# Changing a nanobody against glutaredoxin 2

The target is bacterial glutaredoxin 2: MGSTFLILYSKPGCHLCEGLQEKLTQVNQPKFILEIRDITTREDWFAVYQYEIPVLCQKLQDREKPLPRLSPRASVKQLEQMLQKYLI

Our starting nanobody, numbered sequentially along its chain, is: EVQLVESGGGLVQPGRSLTLSCAASGFITDDDAMGWYRQAPGKQRELVAAIRRGRTHYADSVKGRFTISRDNAKNSIYLQMNSLRPEDTALYYCAARTLGDDIRTYWGQGTQVTVSS

Co-folded model of the target and the binder:
Amino acid sequence: MGSTFLILYSKPGCHLCEGLQEKLTQVNQPKFILEIRDITTREDWFAVYQYEIPVLCQKLQDREKPLPRLSPRASVKQLEQMLQKYLI
Amino acid sequence: EVQLVESGGGLVQPGRSLTLSCAASGFITDDDAMGWYRQAPGKQRELVAAIRRGRTHYADSVKGRFTISRDNAKNSIYLQMNSLRPEDTALYYCAARTLGDDIRTYWGQGTQVTVSS
Repeated sequence: MGSTFLILYSKPGCHLCEGLQEKLTQVNQPKFILEIRDITTREDWFAVYQYEIPVLCQKLQDREKPLPRLSPRASVKQLEQMLQKYLI
Repeated sequence: EVQLVESGGGLVQPGRSLTLSCAASGFITDDDAMGWYRQAPGKQRELVAAIRRGRTHYADSVKGRFTISRDNAKNSIYLQMNSLRPEDTALYYCAARTLGDDIRTYWGQGTQVTVSS
């Protein structure tokens, strides 16, 4: 009965990040709680992710599991399929 | 697993310098991020400096005074702290963020730096 938690590392003005975030809002299954992390607000996130965003991870108790990158052209259905395959 | 051990903290007068060291055990590569954080009483822990693949980042409050470096052969990072100020007083933590199949963050126990007349 645990909740699934996702993290999206992002920043304002990142069009690829905005696109992925919009698709995530349209996912019906699986259910998850999404945390958006604006890397410009934390130096440690910026240091790691400034050249990598968007990065989508599953948040676990003491680690984060990076999820596969999808094409910016991927559909919401393809995103749902990826999540169903890779979430643990 | 990764274990991190900090050293080099102490009591110093304003304007003086200190060098902190952090020795890592376990599997760490240049692709993993390492850094220094600090926590002053009553404040949240904040990033001081980070290094990954030779790229460095600094908090605005320490730019020009602190330098992070990494010695991959010794599996260690260092923080050279020059022109120390009372507001630099804090418990300094070494951290490593491993960026492989899973992302994990490891913390040291901390080393105290006190800058006081």

Every structure and outcome here is computed by a prediction model, and no binding has been measured.

## Tyrosine at 57

We begin with tyrosine in place of His57, which is expected to hurt badly relative to the starting design, our first reference. The histidine, in the binder's CDR2, rests on the target's helical Phe46 and Ala47. The variant has no reliable placement, so contacts cannot tell us why.

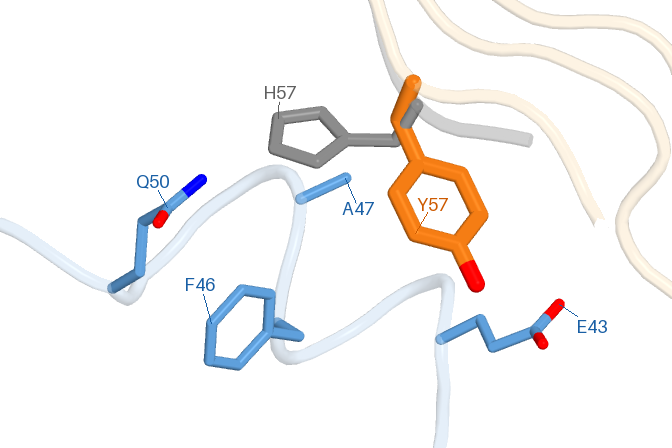
Tyrosine (orange, new) in place of His57 (gray, old), with target Phe46 and Ala47 in blue. Throughout, dashed lines are the polar contacts of just the one model drawn; the text follows the consensus of the predictions, so the two can differ.

## Phenylalanine at 99 and 102

Phenylalanine in place of both Leu99 and Asp102, in CDR3, leaves predicted binding about the same. Position 99 keeps target Val48 and adds Tyr49. Position 102 trades a salt bridge to target Arg63 for packing across Leu60, Arg63, Lys65 and Ile88, while binder Arg104 loses its bridge to target Asp62. Gains and losses may cancel, and we keep the reference.

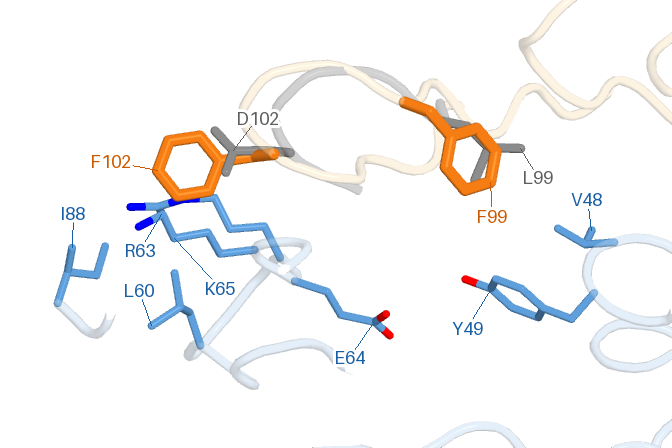
Phenylalanine in place of Leu99 and Asp102, with target Val48, Leu60 and Arg63.

## Glycine at 104

With glycine in place of Arg104, the nanobody is predicted to bind far more weakly. This CDR3 arginine pairs with target Asp62 and lies against Arg63 despite their shared charge. Glycine has no side chain for either job, which may explain why the modelled complex becomes uncertain.

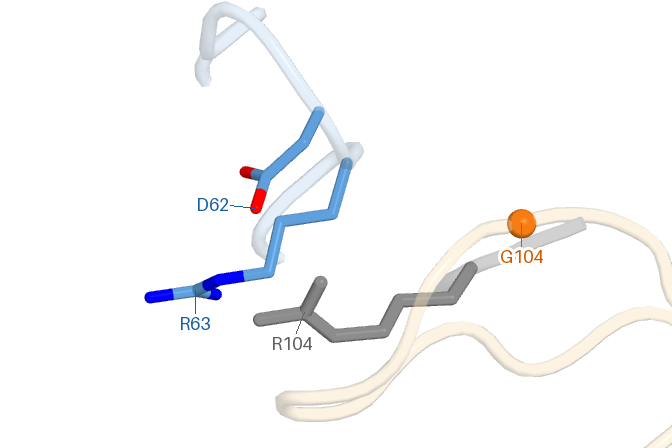
Glycine in place of Arg104, with target Asp62 and Arg63.

## Aspartate at 57 and 104, leucine at 97

Aspartate in place of His57 and Arg104, with leucine in place of Arg97, gives a much poorer predicted binder. In the reference, CDR3's Arg97 hydrogen-bonds to target Tyr9 and Tyr49 and pairs with Glu64. The variant finds no dependable arrangement. Its Asp104 might repel target Asp62, but we cannot separate the three changes.

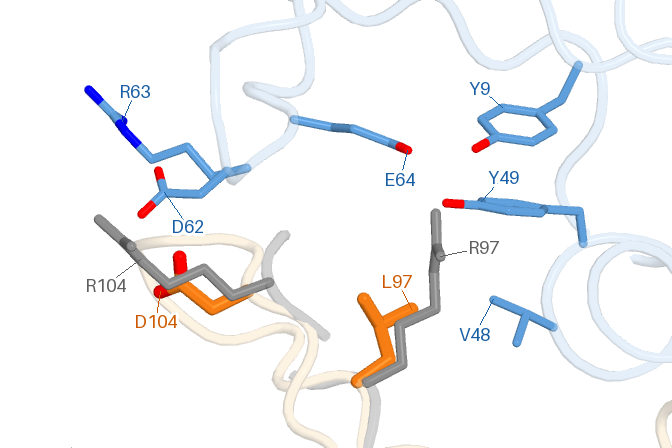
Leucine in place of Arg97 and aspartate in place of Arg104, overlaid on the reference pose, with target Tyr49, Asp62 and Glu64.

## Leucine at 97, glutamate at 101, phenylalanine at 102

Leucine in place of Arg97, glutamate in place of Asp101 and phenylalanine in place of Asp102 are together expected to help. Leu97 gives up arginine's polar contacts and settles on target Val48. Position 101 only grazes target Lys65 and Pro66, before and after. Phe102 again covers target Leu60, Arg63, Lys65 and Ile88, and the salt bridges from binder positions 102 and 104 disappear.

Burying nonpolar surface may outweigh those losses, though no single change can take the credit. All three enter the new reference.

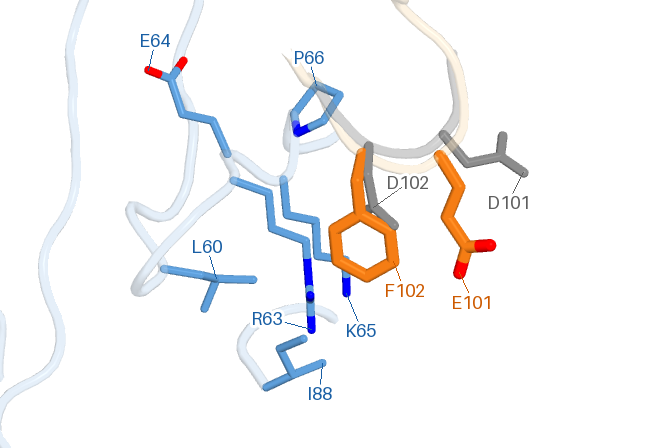
Glutamate in place of Asp101 and phenylalanine in place of Asp102, with target Leu60, Lys65 and Ile88.

## Tryptophan at 50, serine at 103

Next, tryptophan in place of Ala50 and serine in place of Ile103 are expected to hurt greatly. CDR2's Ala50 just brushes target Ala47. CDR3's Ile103 lies against target Glu64 and Pro66, hydrogen-bonding to Glu64 backbone to backbone. The new complex is uncertain, so crowding at 50 and lost packing at 103 remain guesses.

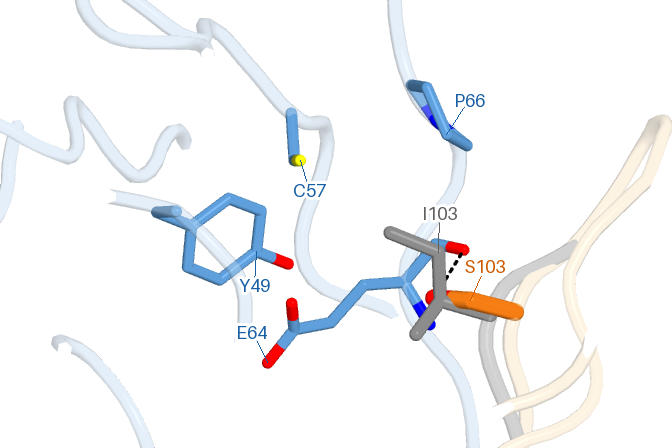
Serine in place of Ile103, with target Glu64 and Pro66.

## Serine at 57

Serine in place of His57 makes a far poorer predicted binder, with no trustworthy placement. Serine is perhaps too small to replace the ring lying across target Phe46 and Ala47.

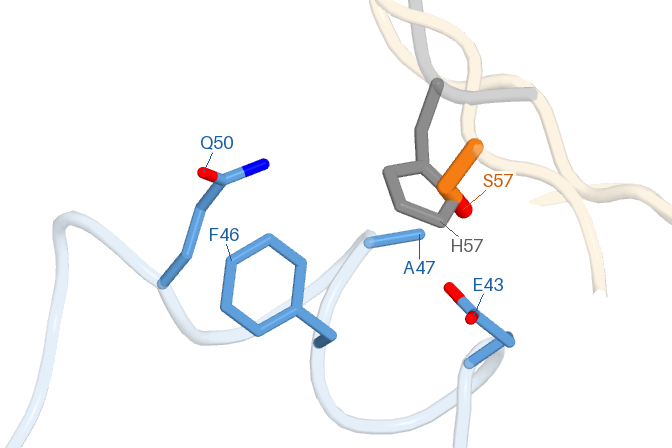
Serine in place of His57, with target Phe46 and Ala47.

## Arginine at 103

With arginine in place of Ile103, we expect a weaker binder. It keeps the backbone bond and the packing with target Glu64 and Pro66, and even adds a hydrogen bond to Tyr49. These contacts do not explain the decline, though confining a flexible, charged side chain may be costly.

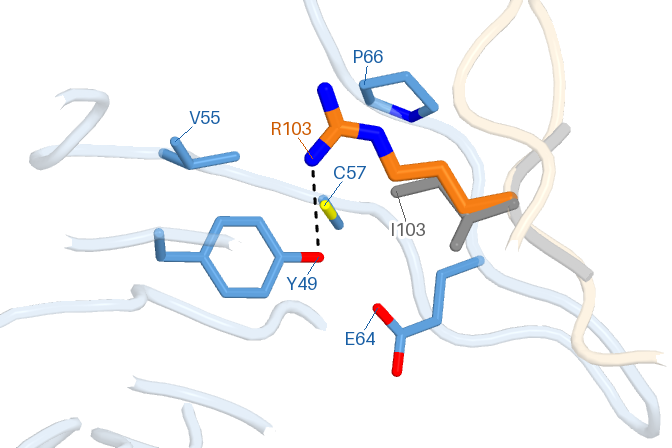
Arginine in place of Ile103, with target Tyr49, Glu64 and Pro66.

## Tryptophan at 55, isoleucine at 57

In CDR2, tryptophan in place of Arg55 and isoleucine in place of His57 are expected to hurt severely. Arg55 normally leans on target Tyr51, and His57 on Phe46 and Ala47. Branched isoleucine may imitate a flat ring poorly, but the variant cannot be placed reliably, and either change could be responsible.

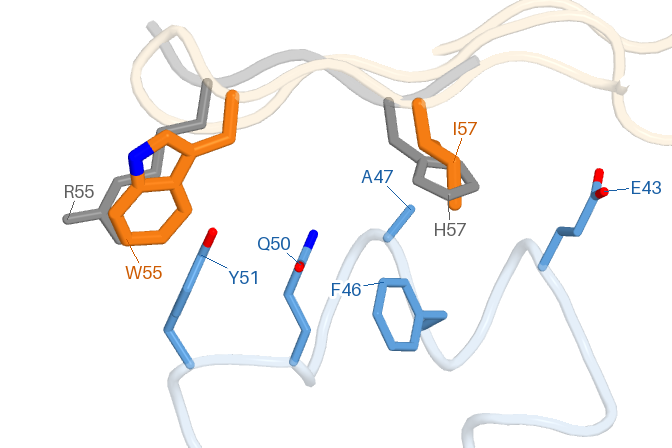
Tryptophan in place of Arg55 and isoleucine in place of His57, with target Phe46, Ala47 and Tyr51.

## Histidine at 103

With histidine in place of Ile103, the design is predicted to bind more tightly. It stops packing against target Glu64 but keeps the backbone bond there, stays on Pro66 and gains a hydrogen bond to Tyr49. Binder Arg104 also recovers its bridge to target Asp62.

Remember that arginine at 103 reaches Tyr49 too, so that bond alone seems insufficient. A compact, largely neutral ring may supply it at less cost. This becomes our reference.

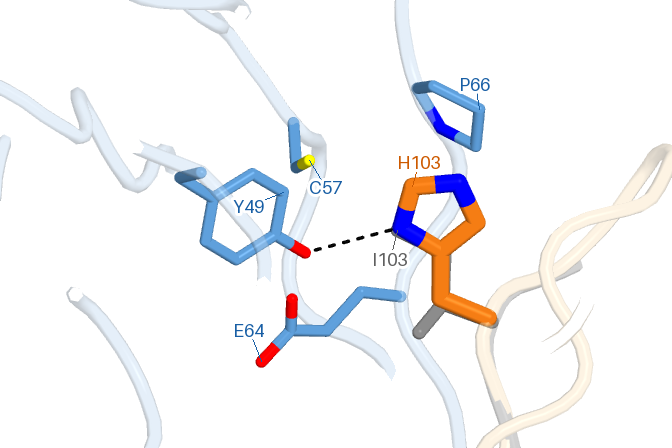
Histidine in place of Ile103, with target Tyr49, Glu64 and Pro66.

## Valine at 57, asparagine at 104

Valine in place of His57 and asparagine in place of Arg104 yield a poorer predicted binder. His57 by now also hydrogen-bonds to target Glu43; valine touches Glu43 and Ala47 but loses that bond and Phe46. Asn104 forfeits the bridge to target Asp62 and scarcely reaches Arg63. A new bond from binder Arg52 to the backbone of target Val48 apparently cannot compensate.

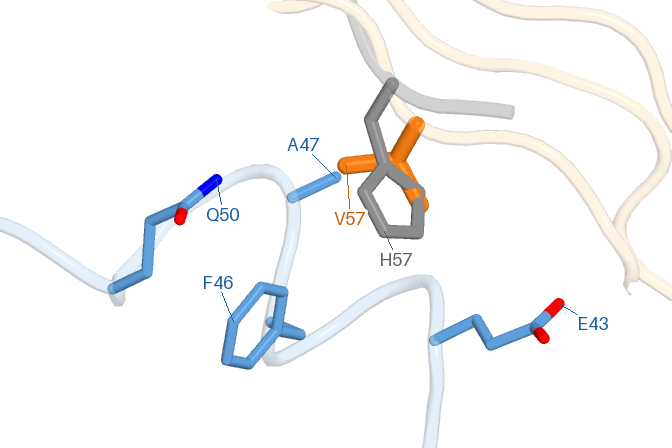
Valine in place of His57, with target Glu43, Phe46 and Ala47.

## Phenylalanine at 99

This step tries phenylalanine in place of Leu99 alone, and it is expected to hurt considerably. Both side chains contact target Val48, and binder Arg52 gains a bond to that residue's backbone, so the contacts leave this large drop unexplained.

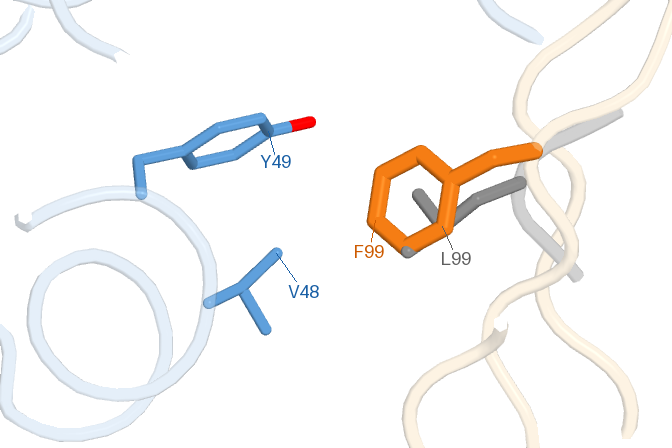
Phenylalanine in place of Leu99, with target Val48 and Tyr49.

## Glycine at 52

Glycine in place of Arg52 is expected to give a much weaker binder. This CDR2 arginine forms a salt bridge with target Glu52, whereas glycine makes no lasting contact. Binder Tyr37 also loses its hydrogen bond to target Asp44, and binder Leu99 leaves Val48, suggesting that the arginine steadies the wider interface.

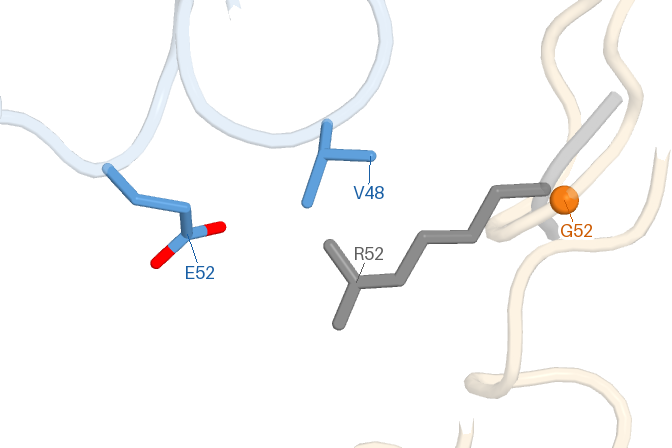
Glycine in place of Arg52, with target Val48 and Glu52.

## Tyrosine at 50, glutamine at 102, methionine at 103

With tyrosine in place of Ala50, glutamine in place of Phe102 and methionine in place of His103, predicted binding is far weaker. No convincing complex emerges. Tyrosine may crowd target Ala47, glutamine is polar for the Leu60 and Ile88 patch, and methionine is a poor hydrogen-bond partner for Tyr49. Any of these could contribute.

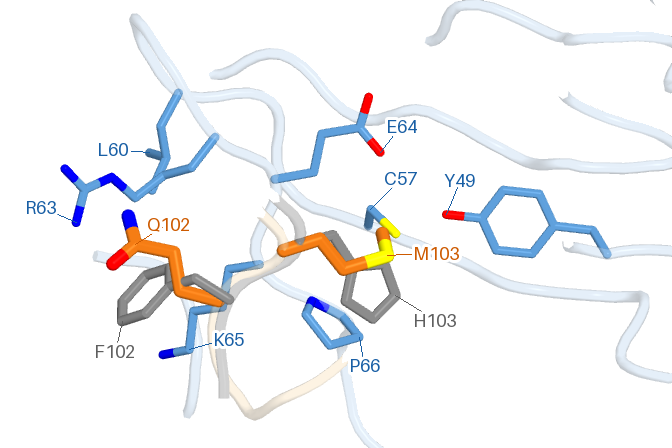
Glutamine in place of Phe102 and methionine in place of His103, overlaid on the reference pose, with target Tyr49, Leu60 and Pro66.

## Tyrosine at 57, lysine at 104

Tyrosine in place of His57, with lysine in place of Arg104, gives a better predicted binder. Tyr57 stays on target Phe46 and Ala47 and hydrogen-bonds to Gln50 instead of Glu43. Lys104 preserves arginine's contacts. Binder Arg52 leaves target Glu52 to bond with the backbones of Ala47 and Val48 and rest against Val48, which binder Leu97 no longer touches.

Recall that tyrosine alone fares badly in the starting design. The difference may lie in the lysine, the intervening CDR3 changes, or both. We carry the pair forward.

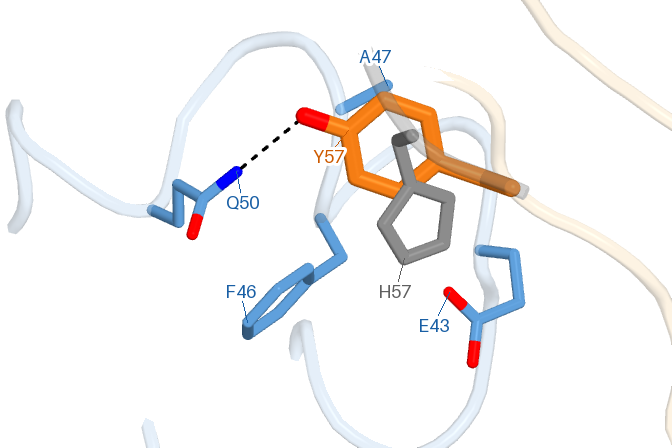
Tyrosine in place of His57, with target Glu43, Phe46, Ala47 and Gln50.

## Isoleucine at 103, glycine at 104

Isoleucine in place of His103 and glycine in place of Lys104 are expected to hurt sharply, leaving the binder's placement unresolved. Isoleucine cannot supply the hydrogen bond to target Tyr49, nor glycine the bridge to Asp62. Our earlier glycine step makes 104 the likelier cause, and the reference stands.

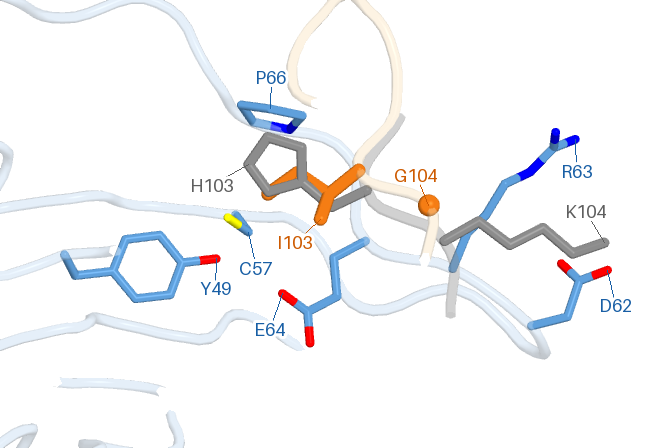
Isoleucine in place of His103 and glycine in place of Lys104, with target Tyr49, Asp62 and Pro66.

## What the predictions favor

The best design carries Tyr57, Leu97, Glu101, Phe102, His103 and Lys104. Its interface is confidently modelled, and it is predicted to bind far more tightly than the start.

Its sequence is: EVQLVESGGGLVQPGRSLTLSCAASGFITDDDAMGWYRQAPGKQRELVAAIRRGRTYYADSVKGRFTISRDNAKNSIYLQMNSLRPEDTALYYCAALTLGEFHKTYWGQGTQVTVSS

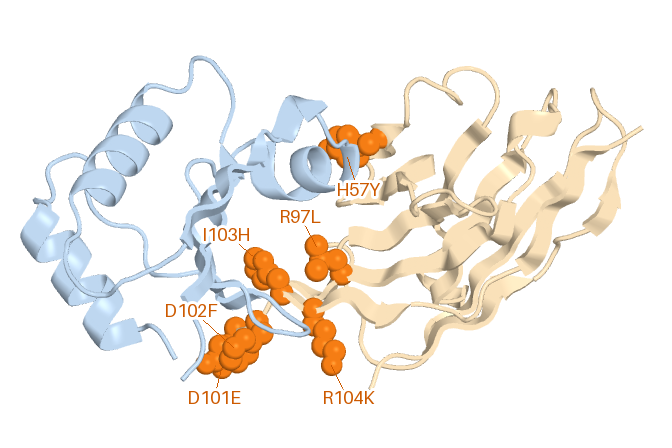
The final complex, with the target pale blue, the binder pale orange and changed side chains as orange spheres.

In CDR3, the predictions favor phenylalanine at 102 over target Leu60 and Ile88, though it is never introduced alone. They favor histidine at 103, joining target Tyr49, Pro66 and the Glu64 backbone, and a positive side chain at 104 for Asp62.

Along the target helix, they favor a hydrogen-bonding ring at 57 over Phe46 and Ala47, with the choice of ring depending on the rest of the binder. Arginine at 52 and leucine at 99 meet target Val48, while framework Tyr37 and Leu47 cover Asp44, and binder Arg55 bonds to nearby Tyr51.

They argue against glycine at 52 or 104, small side chains at 57, arginine at 103 and phenylalanine added alone at 99. Bulky rings at 50 also look unfavorable, although we see them only alongside other changes.